# Nanobody mutants against a Kurthia universal stress protein

Target, a Kurthia universal stress protein: MYKNIIIAMDGSENAKKALDRAVVLAKMNKAKLYIVNIIDTRTWANIEAHNAEKLQQEAEVFSKSLMDSYNEAELADIEDVNIIVEAGSPRTMITHEISRRVNADLIICGASGLSKTARFLLGSVSENIVRTAECDVLVIRHQ

Starting nanobody: QVQLQESGGGLVQAGGSLRLSCAASGNIFRYNSMGWYRQAPGKEREFVAAITSSGKTNYADSVKGRFTISRDNAKNTVYLQMNSLKPEDTAVYYCASGGELYWGQGTQVTVSS

Here is the predicted structure of the unmutated complex.
Amino acid sequence: MYKNIIIAMDGSENAKKALDRAVVLAKMNKAKLYIVNIIDTRTWANIEAHNAEKLQQEAEVFSKSLMDSYNEAELADIEDVNIIVEAGSPRTMITHEISRRVNADLIICGASGLSKTARFLLGSVSENIVRTAECDVLVIRHQ
Amino acid sequence: QVQLQESGGGLVQAGGSLRLSCAASGNIFRYNSMGWYRQAPGKEREFVAAITSSGKTNYADSVKGRFTISRDNAKNTVYLQMNSLKPEDTAVYYCASGGELYWGQGTQVTVSS
């Protein structure tokens, strides 16, 4: 059914449950899985060389932590797994730039959590994905 | 940023061999699949070979048995060993990473008959 699946990551521990679901769906569909972490650099220092080095360091930390959390068997049945870490605006890069480049047919994202009154909460990135994605969106609750 | 640089292209006679290399900058290279694509003049870019981070390979039918993709994660490099080359293998060969997200500038392979 799905062939090109994006899982939008924010690097938090709460994203792990959404990623676990994405891995299951990618296995079931024998789909390519794109694990996407867009680092919002608008708050970074304005020195370009420093920002590039910082982005590389954060990409390595994110990628190593993610791959250490899965054994080879858990990923073996997925057609292809790629980890994408880029600087930019999460709102537009996930739904447009990256989604179009990989021909995404599903974007998976997490909710930010439940309020203390058990109300469903979307973060601003997930809300934007739901509103503007050009393909199906799956929001994973109970993060 | 991810940067990919191909090398090893050139002129070779039919039946010969070439080995292409693609050096990647960035430590996330070893967590992603790598691939080779090619584009002949007037043709669309086509898939040649891919290798996953775990080392699983896939080949286009037109090169199966003649080409071998491999990777060296310590050197952040992917290779394409091309044997039994034919004139129809003439193309610019591109390295790709992250599926089809990142591309090198390409290296020319010309196979004369």

The site spanned a target helix bearing Glu60 and Met67, a strand from Asp80 to Glu86 with the loop before it, and a second helix bearing Arg101 and Val102. The nanobody met it through CDR1 and CDR3. Numbering runs sequentially along each chain, without an antibody scheme.

All complexes were modeled, so every structure and outcome here is a prediction rather than a measurement. Each mutant was built from and compared with the current lead, initially the starting nanobody.

## 1. Positions 31 and 33

Swapping tyrosine 31 to arginine and serine 33 to glycine, both in CDR1, scored below the current lead. No reliable pose emerged. Tyr31 had rested against target Ser63, Lys64, Met67 and Ile83, while Ser33 hydrogen-bonded to target Asp80 and Asn82. Losing either the ring or the serine hydroxyl may have mattered.

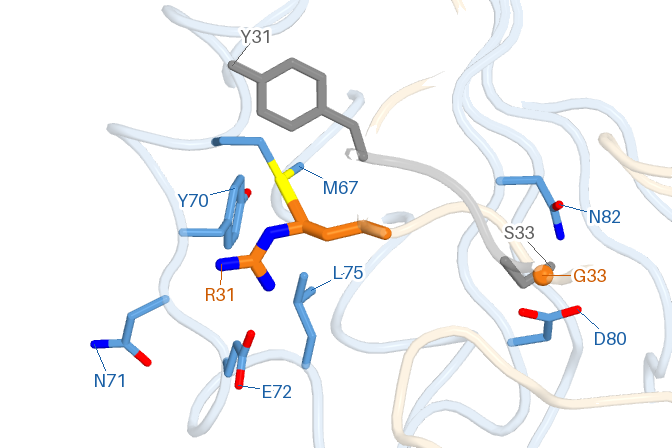
Arg31 and Gly33 with target Met67, Asp80 and Asn82; old side chains are gray, new ones orange and target residues blue. Here and below, any dashes link polar atoms that lie close in one sampled model; the description keeps to bonds found in a majority of the models.

## 2. Positions 33 and 99

With serine 33 to tyrosine and CDR3 glycine 99 to alanine, the mutant scored far below the current lead. Its placement was uncertain. Tyrosine may have been too large for serine's hydrogen bonds, and alanine added a methyl where Gly99 had grazed target Tyr34, Asp80 and Asn82.

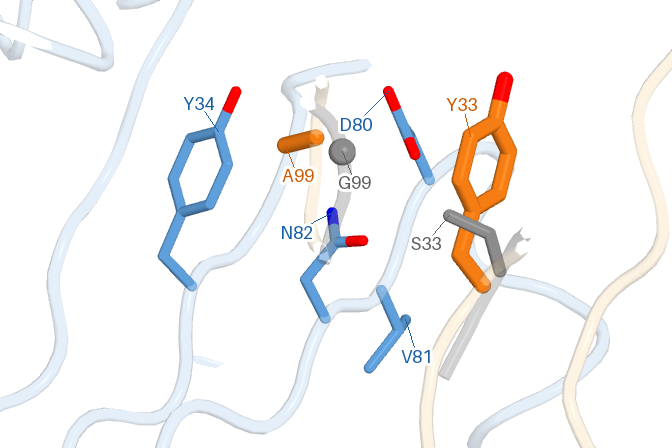
Tyr33 and Ala99 with target Tyr34, Asp80 and Asn82.

## 3. Positions 31 and 32

Tyrosine 31 to tryptophan plus asparagine 32 to aspartate scored far below the current lead. The model found no convincing pose. Asn32 had packed against target Asn82 and hydrogen-bonded to the backbone of target Ile83. Aspartate lacks its donor amide, and tryptophan may have outgrown tyrosine's space.

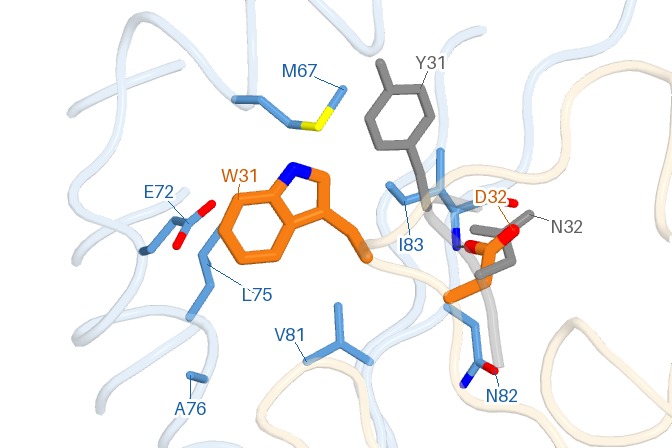
Trp31 and Asp32 with target Met67, Asn82 and Ile83.

## 4. Positions 31 and 33

The mutant combining tyrosine 31 to serine with serine 33 to leucine scored far below the current lead. It could not be placed reliably. Serine offered little surface for target Met67 and Ile83, and leucine's side chain could not hydrogen-bond to target Asp80; either might explain the drop.

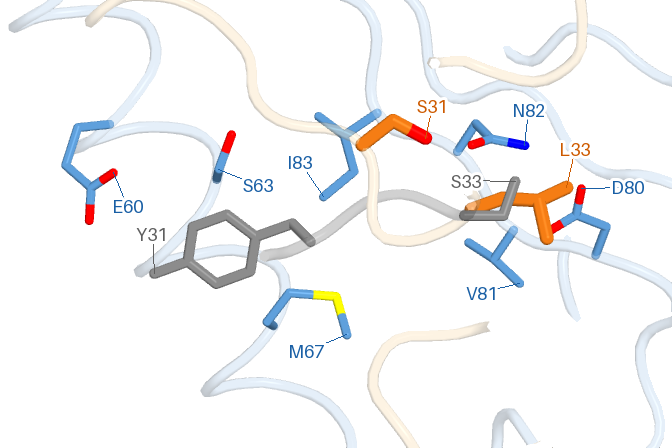
Ser31 and Leu33 overlaid on the earlier pose, with target Met67, Asp80 and Ile83.

## 5. Positions 30 and 98

Arginine 30 to asparagine in CDR1, with glycine 98 to histidine in CDR3, scored below the current lead. The pose was unresolved. Neutral asparagine could not reproduce the salt bridge from Arg30 to target Glu60, and histidine may have crowded target Asn82 and Ile84, which glycine had only brushed.

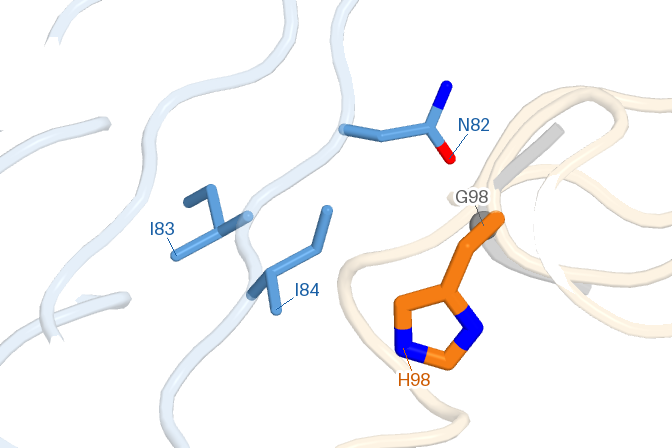
His98 with target Asn82, Ile83 and Ile84.

## 6. Positions 31 and 32

Changing tyrosine 31 to lysine and asparagine 32 to threonine scored far below the current lead. No dependable pose resulted. Lysine replaced a ring with positive charge where tyrosine had touched target Lys64, and the shorter threonine perhaps could not reach the backbone of target Ile83.

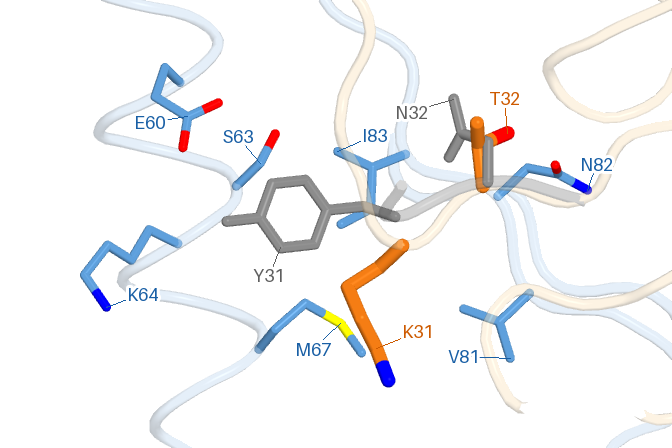
Lys31 and Thr32 overlaid on the earlier pose, with target Lys64, Met67 and Ile83.

## 7. Positions 28 and 99

The pairing of CDR1 isoleucine 28 to tyrosine and glycine 99 to arginine scored below the current lead. Tyr28 packed against target Ala59, as isoleucine had. Arg99 gained a salt bridge to target Asp80 but also pressed against target Lys32, where repulsion between like charges may have outweighed the gain.

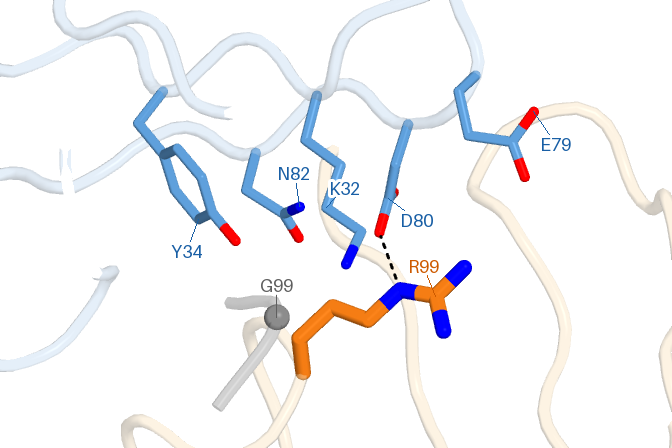
Arg99 with target Lys32, Tyr34 and Asp80.

## 8. Positions 31 and 102

Two swaps, tyrosine 31 to phenylalanine and CDR3 tyrosine 102 to phenylalanine, left the mutant scoring far below the current lead. Its position was poorly defined. Only two hydroxyls had gone, suggesting that at least one mattered. Tyr102 had both packed against and hydrogen-bonded to target Glu86, and phenylalanine's ring could not supply that bond.

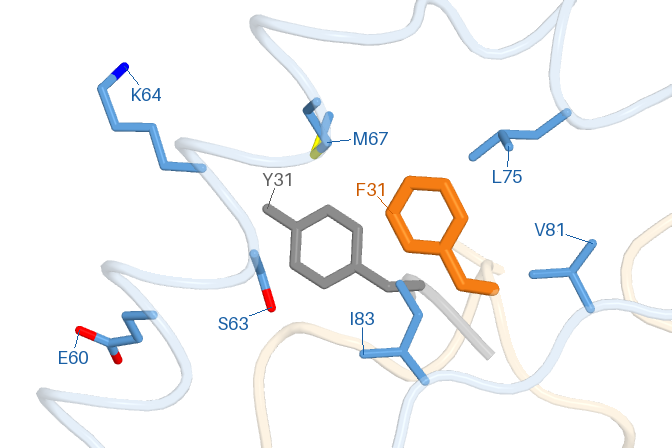
Phe31 with target Glu60, Met67 and Ile83.

## 9. Positions 33 and 99

Serine 33 to isoleucine, alongside glycine 99 to glutamine, scored far below the current lead. The model settled on no clear arrangement. Isoleucine removed the hydroxyl facing target Asp80 and Asn82, and glutamine added bulk near the same pair, possibly obstructing the approach to the strand.

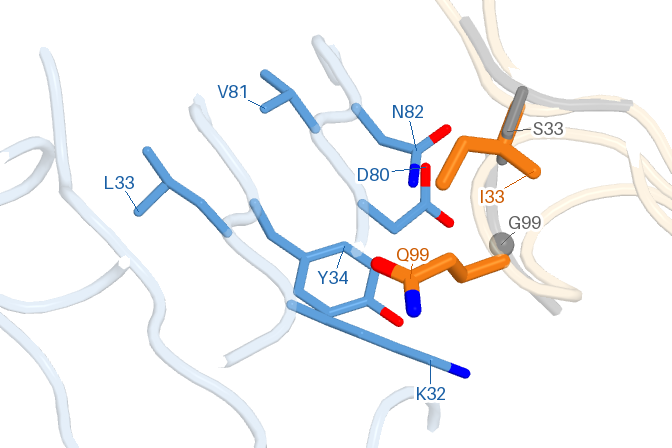
Ile33 and Gln99 overlaid on the earlier pose, with target Tyr34, Asp80 and Asn82.

## 10. Positions 52 and 58

In CDR2, threonine 52 to serine and asparagine 58 to lysine scored above the current lead. Asn58 had made no lasting contact, whereas Lys58 formed a salt bridge with target Glu79. Thr52 had skimmed target Glu79 and Asp80, and Ser52 skimmed only Asp80. The charge pair seemed the likelier benefit, though it was not tested alone. This mutant became the current lead.

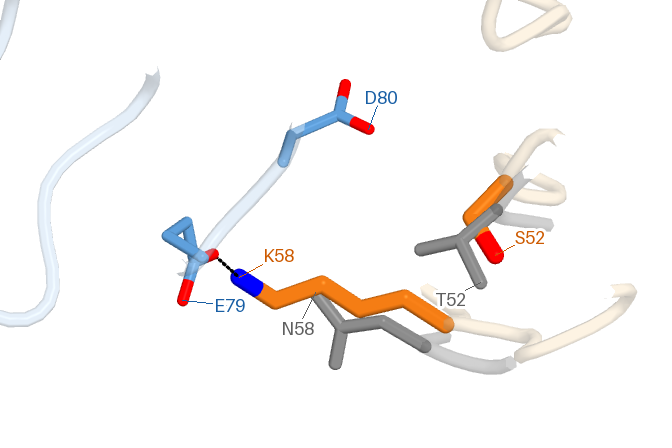
Ser52 and Lys58 with target Glu79 and Asp80.

## 11. Positions 57 and 101

Adding CDR2 threonine 57 to isoleucine and CDR3 leucine 101 to methionine scored above the current lead. Neither residue at 57 touched the target consistently. Like leucine, Met101 packed against target Ile84, Ile98, Arg101 and Val102, with a backbone hydrogen bond to that arginine. Flexible methionine may have suited this largely hydrophobic patch, but the unchanged contacts did not explain the gain. Both swaps were carried forward.

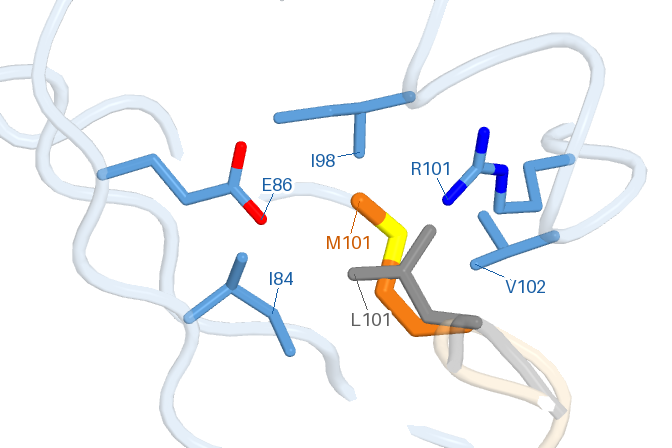
Met101 with target Ile84, Ile98, Arg101 and Val102.

## 12. Positions 58 and 100

Reverting lysine 58 to asparagine while changing CDR3 glutamate 100 to arginine scored far below the current lead. No trustworthy pose remained. The reversion removed the partner for target Glu79. Glu100 had lightly touched target Lys32, Tyr34 and Arg101, so arginine may have been repelled by the two basic residues.

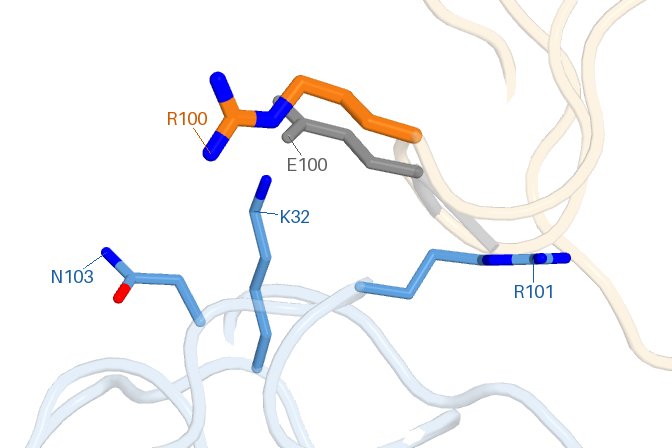
Arg100 overlaid on the earlier pose, with target Lys32, Arg101 and Asn103.

## 13. Positions 33 and 98

The mutant with serine 33 to asparagine and glycine 98 to asparagine scored below the current lead. Asn33 kept side-chain hydrogen bonds to target Asp80 and Asn82 and added one to the target Val81 backbone, but lost serine's backbone bond to Asn82. Asn98 bonded to the target Ile83 backbone, and Gly99 to target Tyr34. However, Asn32 stopped packing against target Asn82, and Tyr102 against target Ile84. The new bonds apparently did not repay these losses.

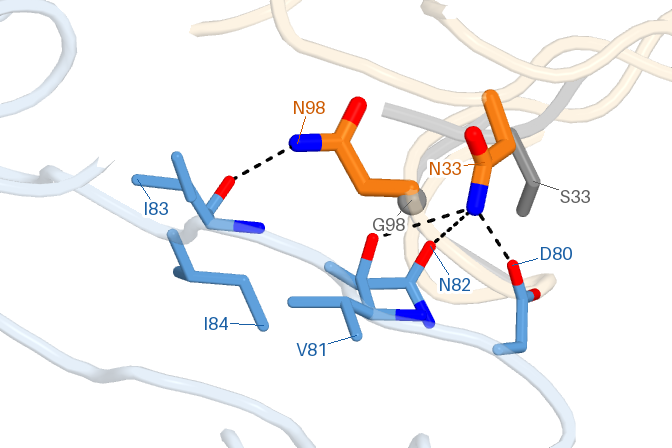
Asn33 and Asn98 with target Asp80, Val81, Asn82 and Ile83.

## 14. Positions 99 and 101

Glycine 99 to serine together with methionine 101 to arginine scored far below the current lead. The pose shifted. Ser99 touched target Ile84 but lost glycine's backbone hydrogen bond to target Asn82. The binder's new arginine formed a salt bridge with target Glu86, yet sat near the target's own Arg101 and gave up the hydrophobic contacts, a probably costly trade. Tyr102 lost its bond to target Glu86 and contact with Ile84, and Ile28 left target Ala59.

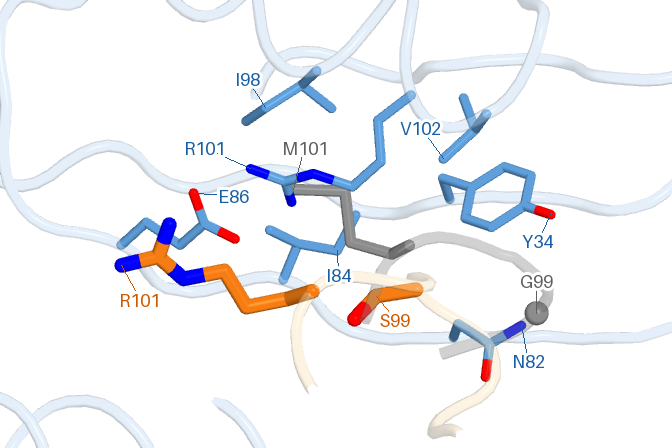
Ser99 and binder Arg101 with target Ile84, Glu86 and Arg101.

## 15. Positions 56 and 99

With CDR2 lysine 56 to leucine and glycine 99 to asparagine, the mutant scored far below the current lead. Its docking was uncertain. Lys56 had hydrogen-bonded to the backbones of target Ala76 and Ile78, which leucine's side chain cannot do. Asparagine may also have disturbed the backbone bond from position 99 to target Asn82.

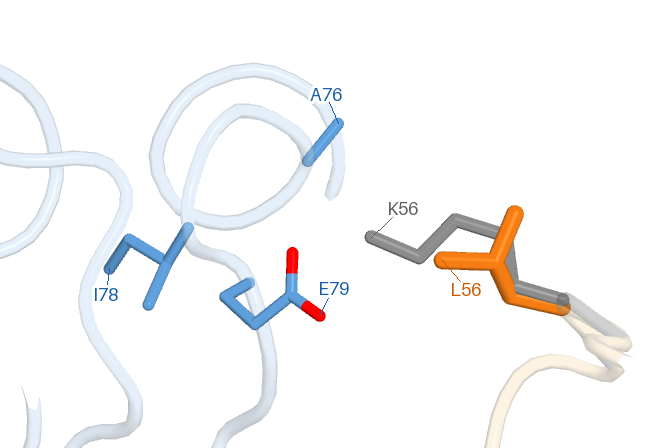
Leu56 overlaid on the earlier pose, with target Ala76, Ile78 and Glu79.

## 16. Positions 26 and 98

CDR1 glycine 26 to glutamine plus glycine 98 to alanine scored above the current lead. Gln26 brushed target Glu60 as well as Gln56, which glycine had already grazed. Ala98 packed against target Asn82, and Arg30 gained packing against target Glu60. Ile28 lost contact with target Ala59, Tyr102 with target Ile84, and Gly99 its bond to target Asn82. A methyl at 98 may have fitted where histidine and asparagine were too large, though no swap there was isolated. Both swaps were kept.

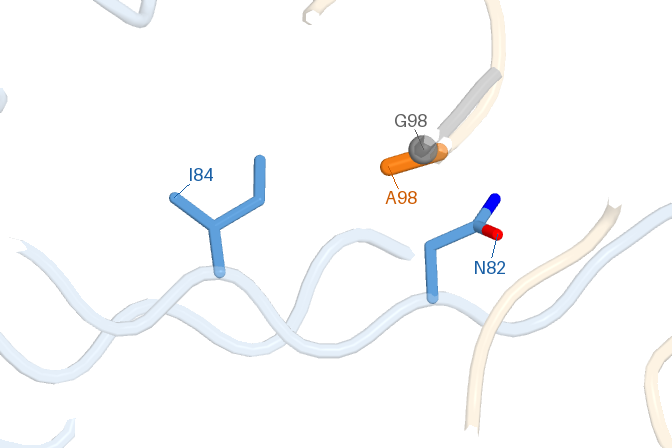
Ala98 with target Asn82 and Ile84.

## The resulting design

Mutant 16 was the overall best, scoring far above the starting nanobody with a confidently predicted interface. It carried Gln26, Ser52, Ile57, Lys58, Ala98 and Met101.

Final nanobody: QVQLQESGGGLVQAGGSLRLSCAASQNIFRYNSMGWYRQAPGKEREFVAAISSSGKIKYADSVKGRFTISRDNAKNTVYLQMNSLKPEDTAVYYCASAGEMYWGQGTQVTVSS

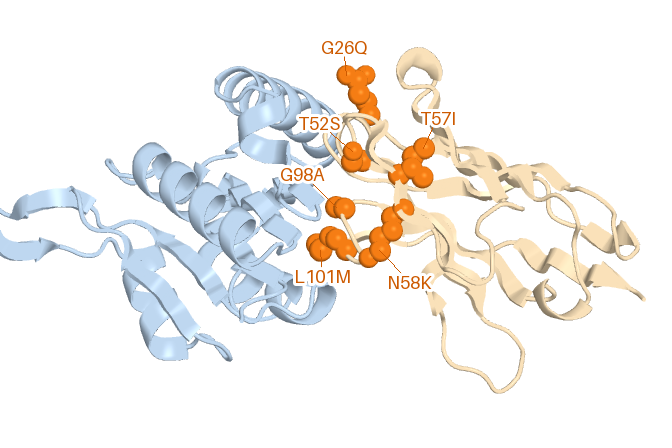
The final complex, with the target pale blue, the binder pale orange and side chains that differ from the start as orange spheres.

## What the target wants

Because swaps came in pairs, individual preferences remained inferences. The predictions favored an intact CDR1 core: positive Arg30 for target Glu60, Tyr31 packing around target Met67 and Ile83 and hydrogen-bonding to Glu60, and small, polar Asn32 and Ser33 bonding along the target strand at Asp80, Asn82 and Ile83.

In CDR2, they favored lysine at 58 opposite target Glu79, and possibly keeping Lys56. In CDR3, they favored a small residue at 98, glycine at 99, a hydrophobic side chain at 101 against target Ile84, Ile98 and Val102, and a tyrosine hydroxyl at 102 for target Glu86.

They disfavored replacing binder residues 31 to 33, adding bulk at 98 or 99, and placing positive charge near target Lys32 or Arg101, even when it brought a new salt bridge.